Student: A proline on one of the target's helices lies in the midst of this binding site. The target is a histidine phosphatase family protein, with this sequence: MTHIALIRHGSTAWNKEKRSQGQTDNPLDQEGREQEALLAVRLAEESWDAIYASDLERASETARIIGERLHIQEIHLDPRLREMSGGQVEGTTEEERIAKWGADWSSLDLGKELPEAGAARGIAVLEDIIRQHPDGRVIVVSHGAVLRNTLRTLVPELDIRVKLGNTSITRMIHQDQVWQCELYNCSTHLAQGKGSL

The starting design is an 89-residue minibinder: MKVSDFLKNNTPEEQKEIVFKLLEKKGFKDLEVLYKESYANGNEALLTYILKSNQGYLAFVFETDEDGKDQPWHKKITEEEAQAFIAFQ

The predicted pose of the binder on its target:
Amino acid sequence: MTHIALIRHGSTAWNKEKRSQGQTDNPLDQEGREQEALLAVRLAEESWDAIYASDLERASETARIIGERLHIQEIHLDPRLREMSGGQVEGTTEEERIAKWGADWSSLDLGKELPEAGAARGIAVLEDIIRQHPDGRVIVVSHGAVLRNTLRTLVPELDIRVKLGNTSITRMIHQDQVWQCELYNCSTHLAQGKGSL
Amino acid sequence: MKVSDFLKNNTPEEQKEIVFKLLEKKGFKDLEVLYKESYANGNEALLTYILKSNQGYLAFVFETDEDGKDQPWHKKITEEEAQAFIAFQ
């Protein structure tokens, strides 16, 4: 039985600007670093065997912050955990997209990655993890859209209507060739953080 | 129109007819469905077609965008991409 905590990275400036990030390599902002400190405190309440992360900086920095708190030095970076590629919309706001391509911009072929392609690479990484850690507890730091596409495929009955928040925890169990989700999109560590500043 | 309402209110044949009409307005002809996948759970929904056309292979996707708008889009793809997608299933 493998336990997996799926983590969406912390806040970035482009999150606040509602600017499409995709695979553009943006860092955490100050709020993001504060969020990750609160997340790391919550994760330290349990024991963990390994940390995997997207190689994009916002995810790898999240993983490093967690690893420092947990005293886990080795972070496994995997580009298959990257966010969905947004193609030509990366770096733009909706206002900029409308100005450049018109109100109907979202119907154009702008080079976006197919949802099923993101799910396929996300599943491939999780399958490698369960083989490497058949009885382990593993943290996986990734991004909102790729994780959502992966979960939709692995657990089709899961209600994923609420988009994953920054630093959210989604808990997965793999046992007897079955995936189960125990917790979806939890960010209660952020509500408890008032005293830590 | 929400993608969930599109899937709920139209038969698979009606869905295909509507998608073909949309793609024909964009200049694609001789459309053939190679693969279709749809997902619906409450208001969450996704529709994907992999197609062959007079202009080669394409994907048609109907999903919610980053701003919560449900709008279809399409993308030209290579034969290799089309076969890789189909084989993943």

How do the two meet?

Tutor: The binder lays its strands across that proline, target P115, and the charged surface around it. All the structures and changes in binding we discuss are computed, not measured.

Student: Binder L46 rests against target P115 and R152. How would you characterise the impact of L46N on the bound state?

Tutor: It is predicted to be destabilised, and no reliable pose emerges. Polar asparagine is probably a poor substitute for leucine against the proline ring.

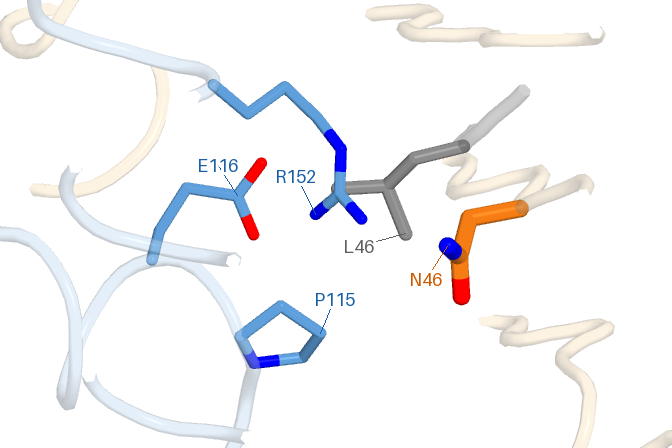
L46N beside target P115, E116 and R152, with the old side chain gray, the new one orange and target residues blue. The close-ups each come from a single predicted structure, whose polar contacts are dashed; the text counts only contacts that most of the models share.

Student: Binder N41 hydrogen-bonds to the backbone of target E157 and L158, binder E63 pairs with target K112, and binder F85 leans on target E116. Will N41T, E63K and F85G let the binder engage more strongly?

Tutor: No, less strongly, by prediction, and the pose is uncertain. Lysine may repel K112, and glycine leaves no side chain to pack, but no edit can be singled out.

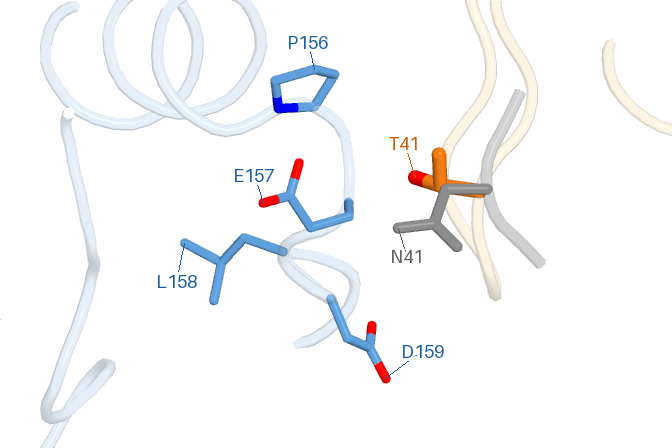
N41T, laid onto the earlier design's pose, near target P156, E157, L158 and D159.

Student: Is E63N alone, at that salt bridge to target K112, an upgrade or a downgrade?

Tutor: A predicted downgrade, without a dependable pose. Asparagine is shorter and neutral, so glutamate's charge or reach seems to matter.

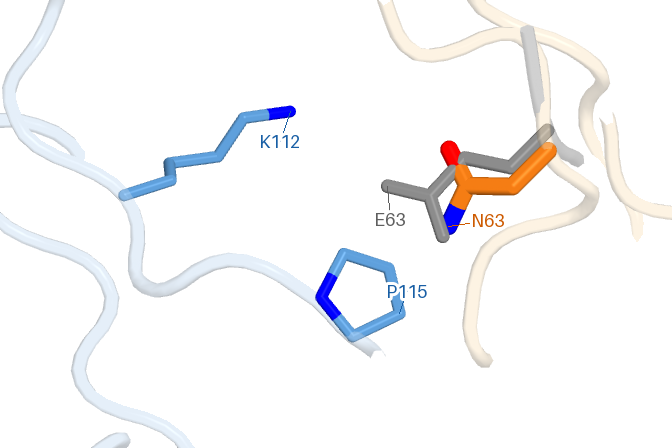
E63N with target K112 and P115.

Student: Binder E44 pairs with target R148 and touches I160, binder D65 has no steady partner, and binder W73 covers target S107, K112 and L114. Is combining E44W, D65G and W73Y deleterious?

Tutor: Yes, it is modelled as deleterious. The candidate cannot be placed reliably, so blaming the missing acid or the smaller ring at 73 is conjecture.

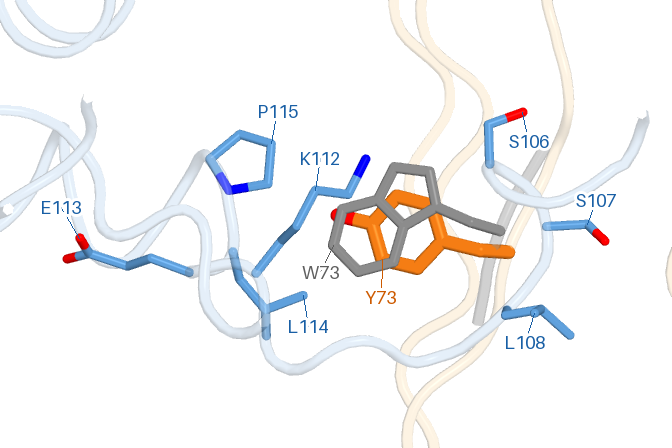
W73Y with the target stretch from S106 to P115.

Student: Binder K26 grazes target S107, binder K69 pairs with target E94, and binder F88 sits on target A120. Does the candidate with K26I, K69R and F88P lose affinity?

Tutor: Yes, predicted affinity is lost, and no clear pose results. Proline removes an aromatic ring and constrains the backbone, though the other edits may share responsibility.

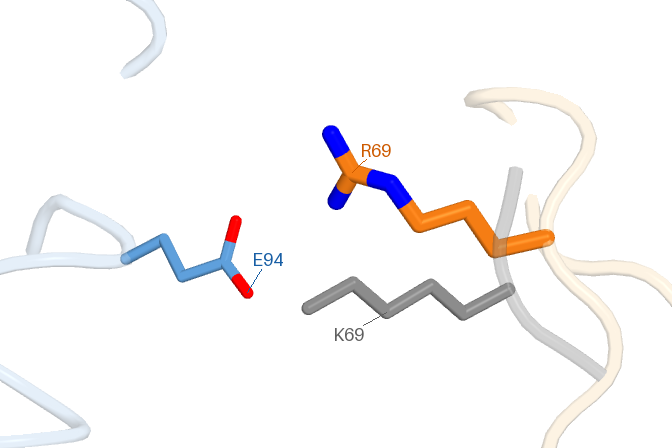
K69R, laid onto the earlier design's pose, with target E94.

Student: Binder E37 lies near another acid, target E116. Will the target be bound less tightly after E37R?

Tutor: No, far more tightly, in the prediction, making this the best design so far. The arginine only brushes target E116 and T153, so relief of repulsion is the likely reason. Elsewhere, the backbone of binder T64 and D65 now hydrogen-bonds to target R148, and binder E66 pairs with target K163.

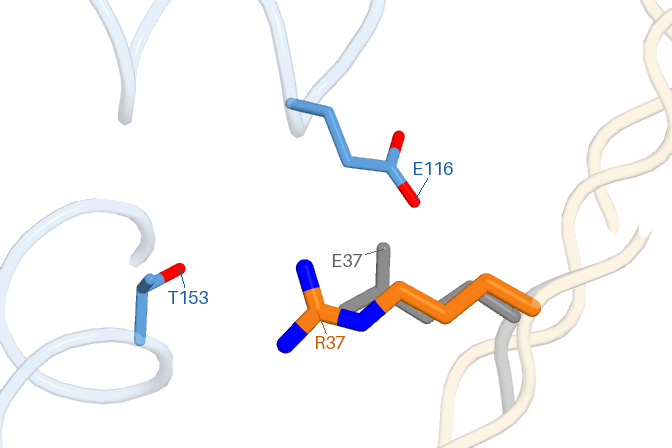
E37R with target E116 and T153.

Student: With R37 in place, binder F20 has no steady target contact, binder H74 hydrogen-bonds to the backbone of target S107, and binder F85 meets target E116. What do F20I, H74Q and F85I do to the bound state?

Tutor: It is computed to be stabilised, and all three carry forward. I20 still lacks a steady partner, Q74 keeps the hydrogen bond, and I85 reaches target A117 as well as E116. Binder R37 also settles against E116 and hydrogen-bonds to target T153. Closer packing there may explain the gain, though no edit is isolated.

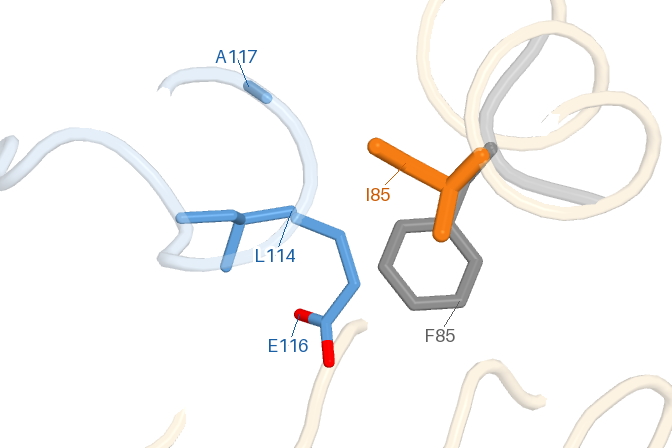
F85I with target L114, E116 and A117.

Student: Binder W73 still covers target S107, K112 and L114. Will W73Y alone strengthen engagement?

Tutor: No, weaker engagement is expected. Tyrosine keeps S107 and K112 but misses L114, suggesting that tryptophan's larger ring is needed to span the patch. Binder E66 also loses target A145, and binder I85 loses target A117.

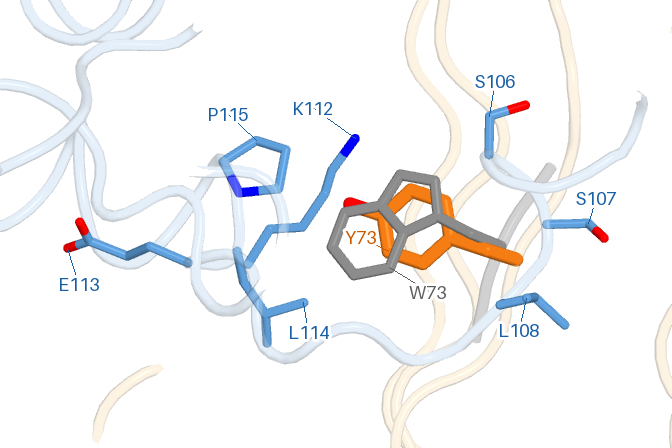
W73Y among target residues including S107, K112 and L114.

Student: Binder E44 now pairs with target R148 and R152 and touches I160. Binder A59 meets target L114, and binder Q74 bonds to target S107. Do E44Y, A59M and Q74Y make an upgrade or a downgrade?

Tutor: A large predicted downgrade. The binder adopts another pose, with Y44 on target K16, M59 grazing target L38, and Y74 against target G195 and L197. Added bulk and the missing acid plausibly spoil the original fit.

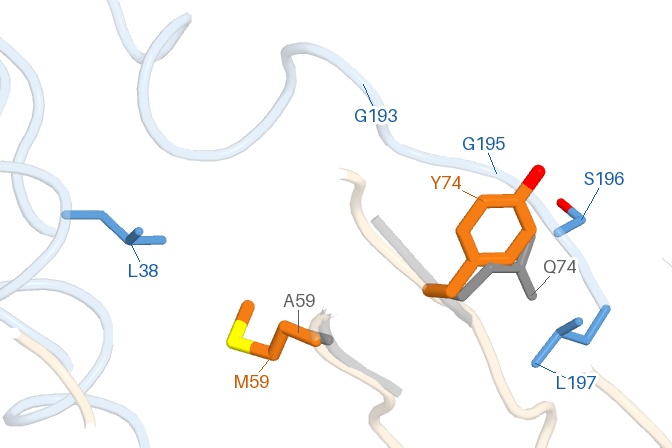
Q74Y and A59M, with the old binder laid onto the new pose, near target L38, G195 and L197.

Student: Binder E66 lies against target A145 and K163 and bonds to the A145 backbone, but is near the acidic target E83. Is E66K deleterious?

Tutor: Yes, the prediction is that it harms binding. Lysine retains only the contact with K163, itself positive. Binder D67 loses its salt bridge to that residue, binder D65 its bond to target R148, and binder Q71 its packing against target S106. This disruption apparently outweighs escaping the repulsion from E83.

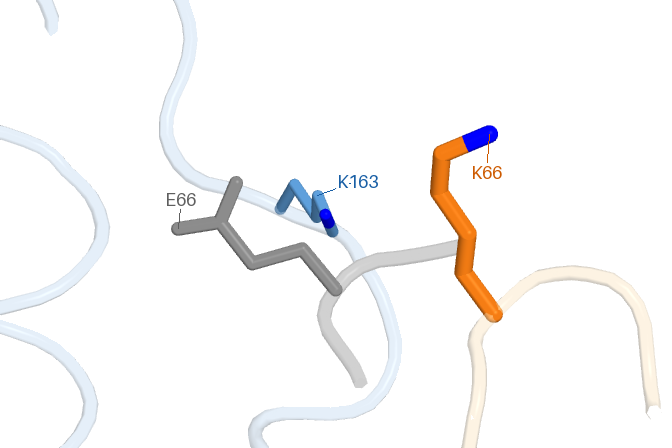
E66K, with the old binder laid onto the new pose, beside target K163.

Student: Binder E44 holds target R148, R152 and I160, binder Q74 bonds to target S107, and binder I85 touches target E116 and A117. Does the candidate with E44D, Q74H and I85V lose affinity?

Tutor: No, it gains predicted affinity and becomes the best design so far. Aspartate keeps glutamate's partners, H74 skims target S107 through D109, and V85 retains E116. The backbone of binder T64 gains a hydrogen bond to target R152. Perhaps the shorter acid positions that arginine better, but the edits cannot be separated.

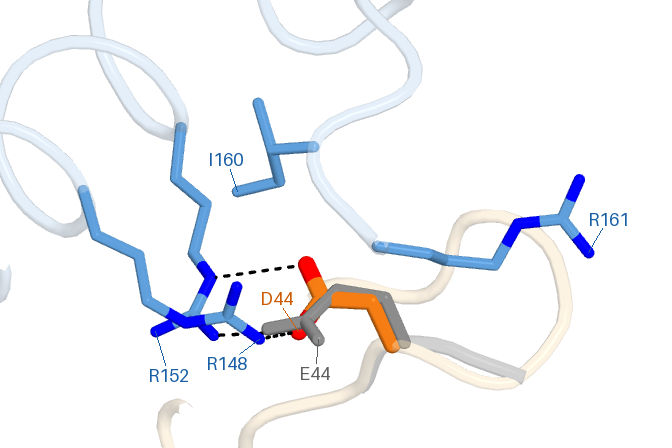
E44D with target R148, R152, I160 and R161.

Student: Binder N41 bonds to the target backbone from P156 to L158, binder E66 contacts target G144, A145 and K163, and binder Q71 hydrogen-bonds to target S106. Will the target be bound less tightly after N41E, E66L and Q71F?

Tutor: Yes, less tightly, as modelled. E41 touches target E157, L66 meets target A145, R148 and K163, and F71 rests on S106. The old hydrogen bonds are gone, as is the one from binder T64 to target R152, and packing alone seems not to compensate.

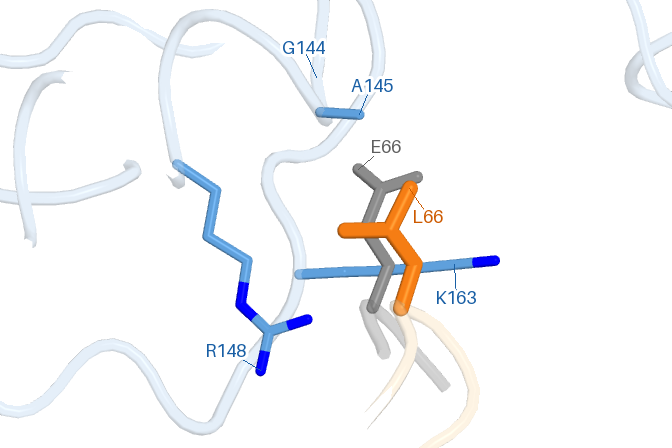
E66L with target G144, A145, R148 and K163.

Student: Binder D67 pairs with target K163, binder H74 skims target S107 through D109, and binder F88 nestles among target E116, A119, A120, I123 and T153. How do D67Q, H74K and F88V affect the bound state?

Tutor: It is predicted to be greatly destabilised. Q67 meets target E94 instead, K74 makes only glancing contact, and V88 keeps just A120. Binder Y39 and T64 lose hydrogen bonds, although binder E66 pairs with K163 and binder Q71 bonds to target D104. Lost aromatic packing is a plausible cause, but is not tested alone.

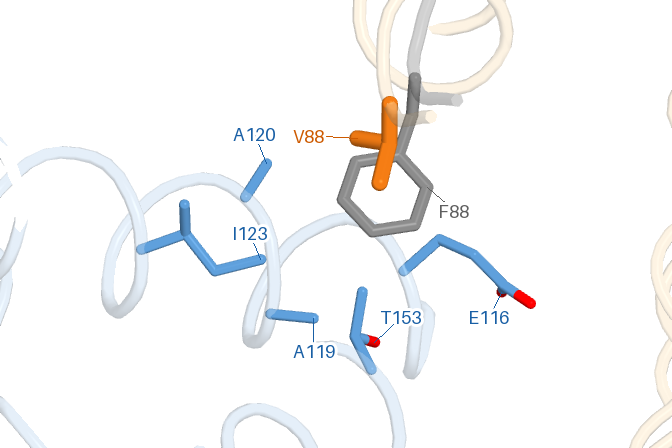
F88V with target E116, A119, A120, I123 and T153.

Student: Binder Y39 lies on target R152 and P156, bonding to the proline's backbone. Binder D44 pairs with target R148 and R152, and binder E66 bonds to target A145. Will Y39R, D44L and E66Q let the binder engage more strongly?

Tutor: No, less strongly, by computation. R39 keeps only R152, L44 touches target I160 and R161 without salt bridges, and Q66 makes only faint contacts. Binder R37 also loses its hold on target E116 and T153. Removing an acid and adding a positive charge probably suits this arginine-rich patch poorly.

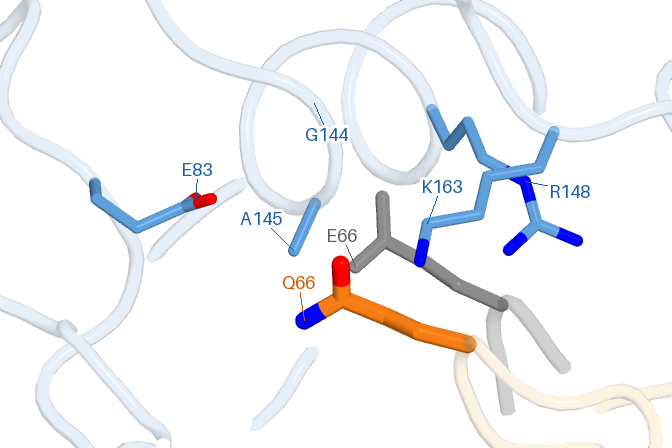
E66Q with target E83, G144, A145, R148 and K163.

Student: Binder D65 grazes target R148, binder K69 pairs with target E94, and binder P72 brushes target S106 and S107. Do D65E, K69R and P72E make an upgrade or a downgrade?

Tutor: Neither; the prediction is a sideways move, and the edits are not kept. E65 pairs with target K112 and bonds through its backbone to R148, R69 retains E94, and E72 stays peripheral. Binder D67 loses its bridge to target K163, so gains and losses may cancel.

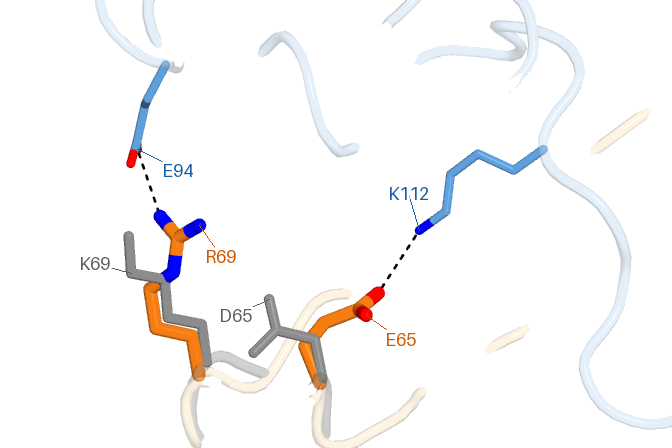
D65E and K69R with target E94 and K112.

Student: Binder E63 now only brushes target P115. Is E63F deleterious?

Tutor: Yes, it is expected to be. The ring does rest against P115, so the contacts do not explain the loss. Candidates with lysine or asparagine here also fare worse, hinting that negative charge helps.

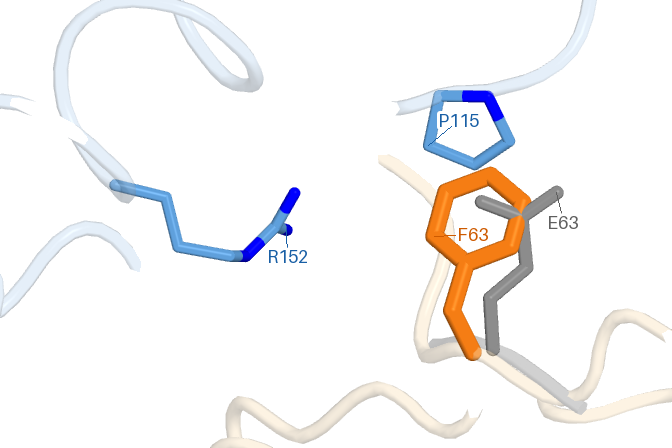
E63F with target P115 and R152.

Student: Which design is best overall?

Tutor: The one carrying F20I, E37R, E44D and F85V relative to the start, with histidine restored at 74. It is predicted to bind far better than the starting design, with a confidently modelled interface. Its sequence is: MKVSDFLKNNTPEEQKEIVIKLLEKKGFKDLEVLYKRSYANGNDALLTYILKSNQGYLAFVFETDEDGKDQPWHKKITEEEAQAVIAFQ

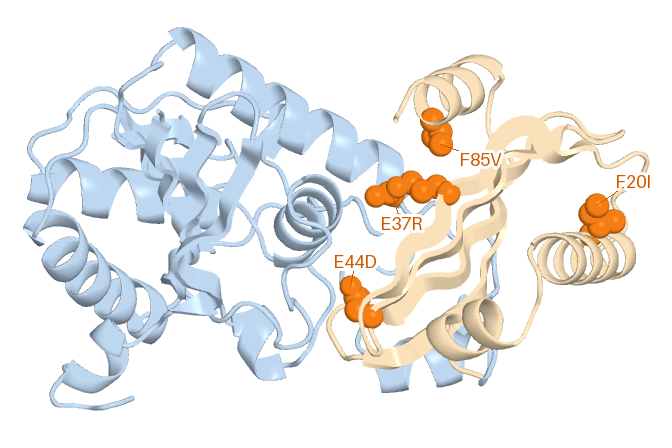
The final complex, with the target pale blue, the binder pale orange and the side chains that differ from the start as orange spheres.

Student: What does this target want from a binder?

Tutor: The predictions favor matched charges, most clearly arginine in place of an acid at binder position 37, facing target E116. They also favor an acid at 44 for target R148 and R152, and retaining binder E63, E66 and D67. Either lysine or arginine at 69 can pair with target E94.

For packing, they favor binder L46 on target P115, binder W73 reaching target L114, and binder F88 beside target A120 and I123, while a modest branched side chain serves at 85. Binder Y39, N41 and Q71 supply hydrogen bonds. Only positions 37, 46, 63, 66 and 73 are tested singly, so the rest is less certain. The predictions argue against shrinking the large aromatic side chains, putting lysine at 66, and trading salt bridges or hydrogen bonds for hydrophobic bulk.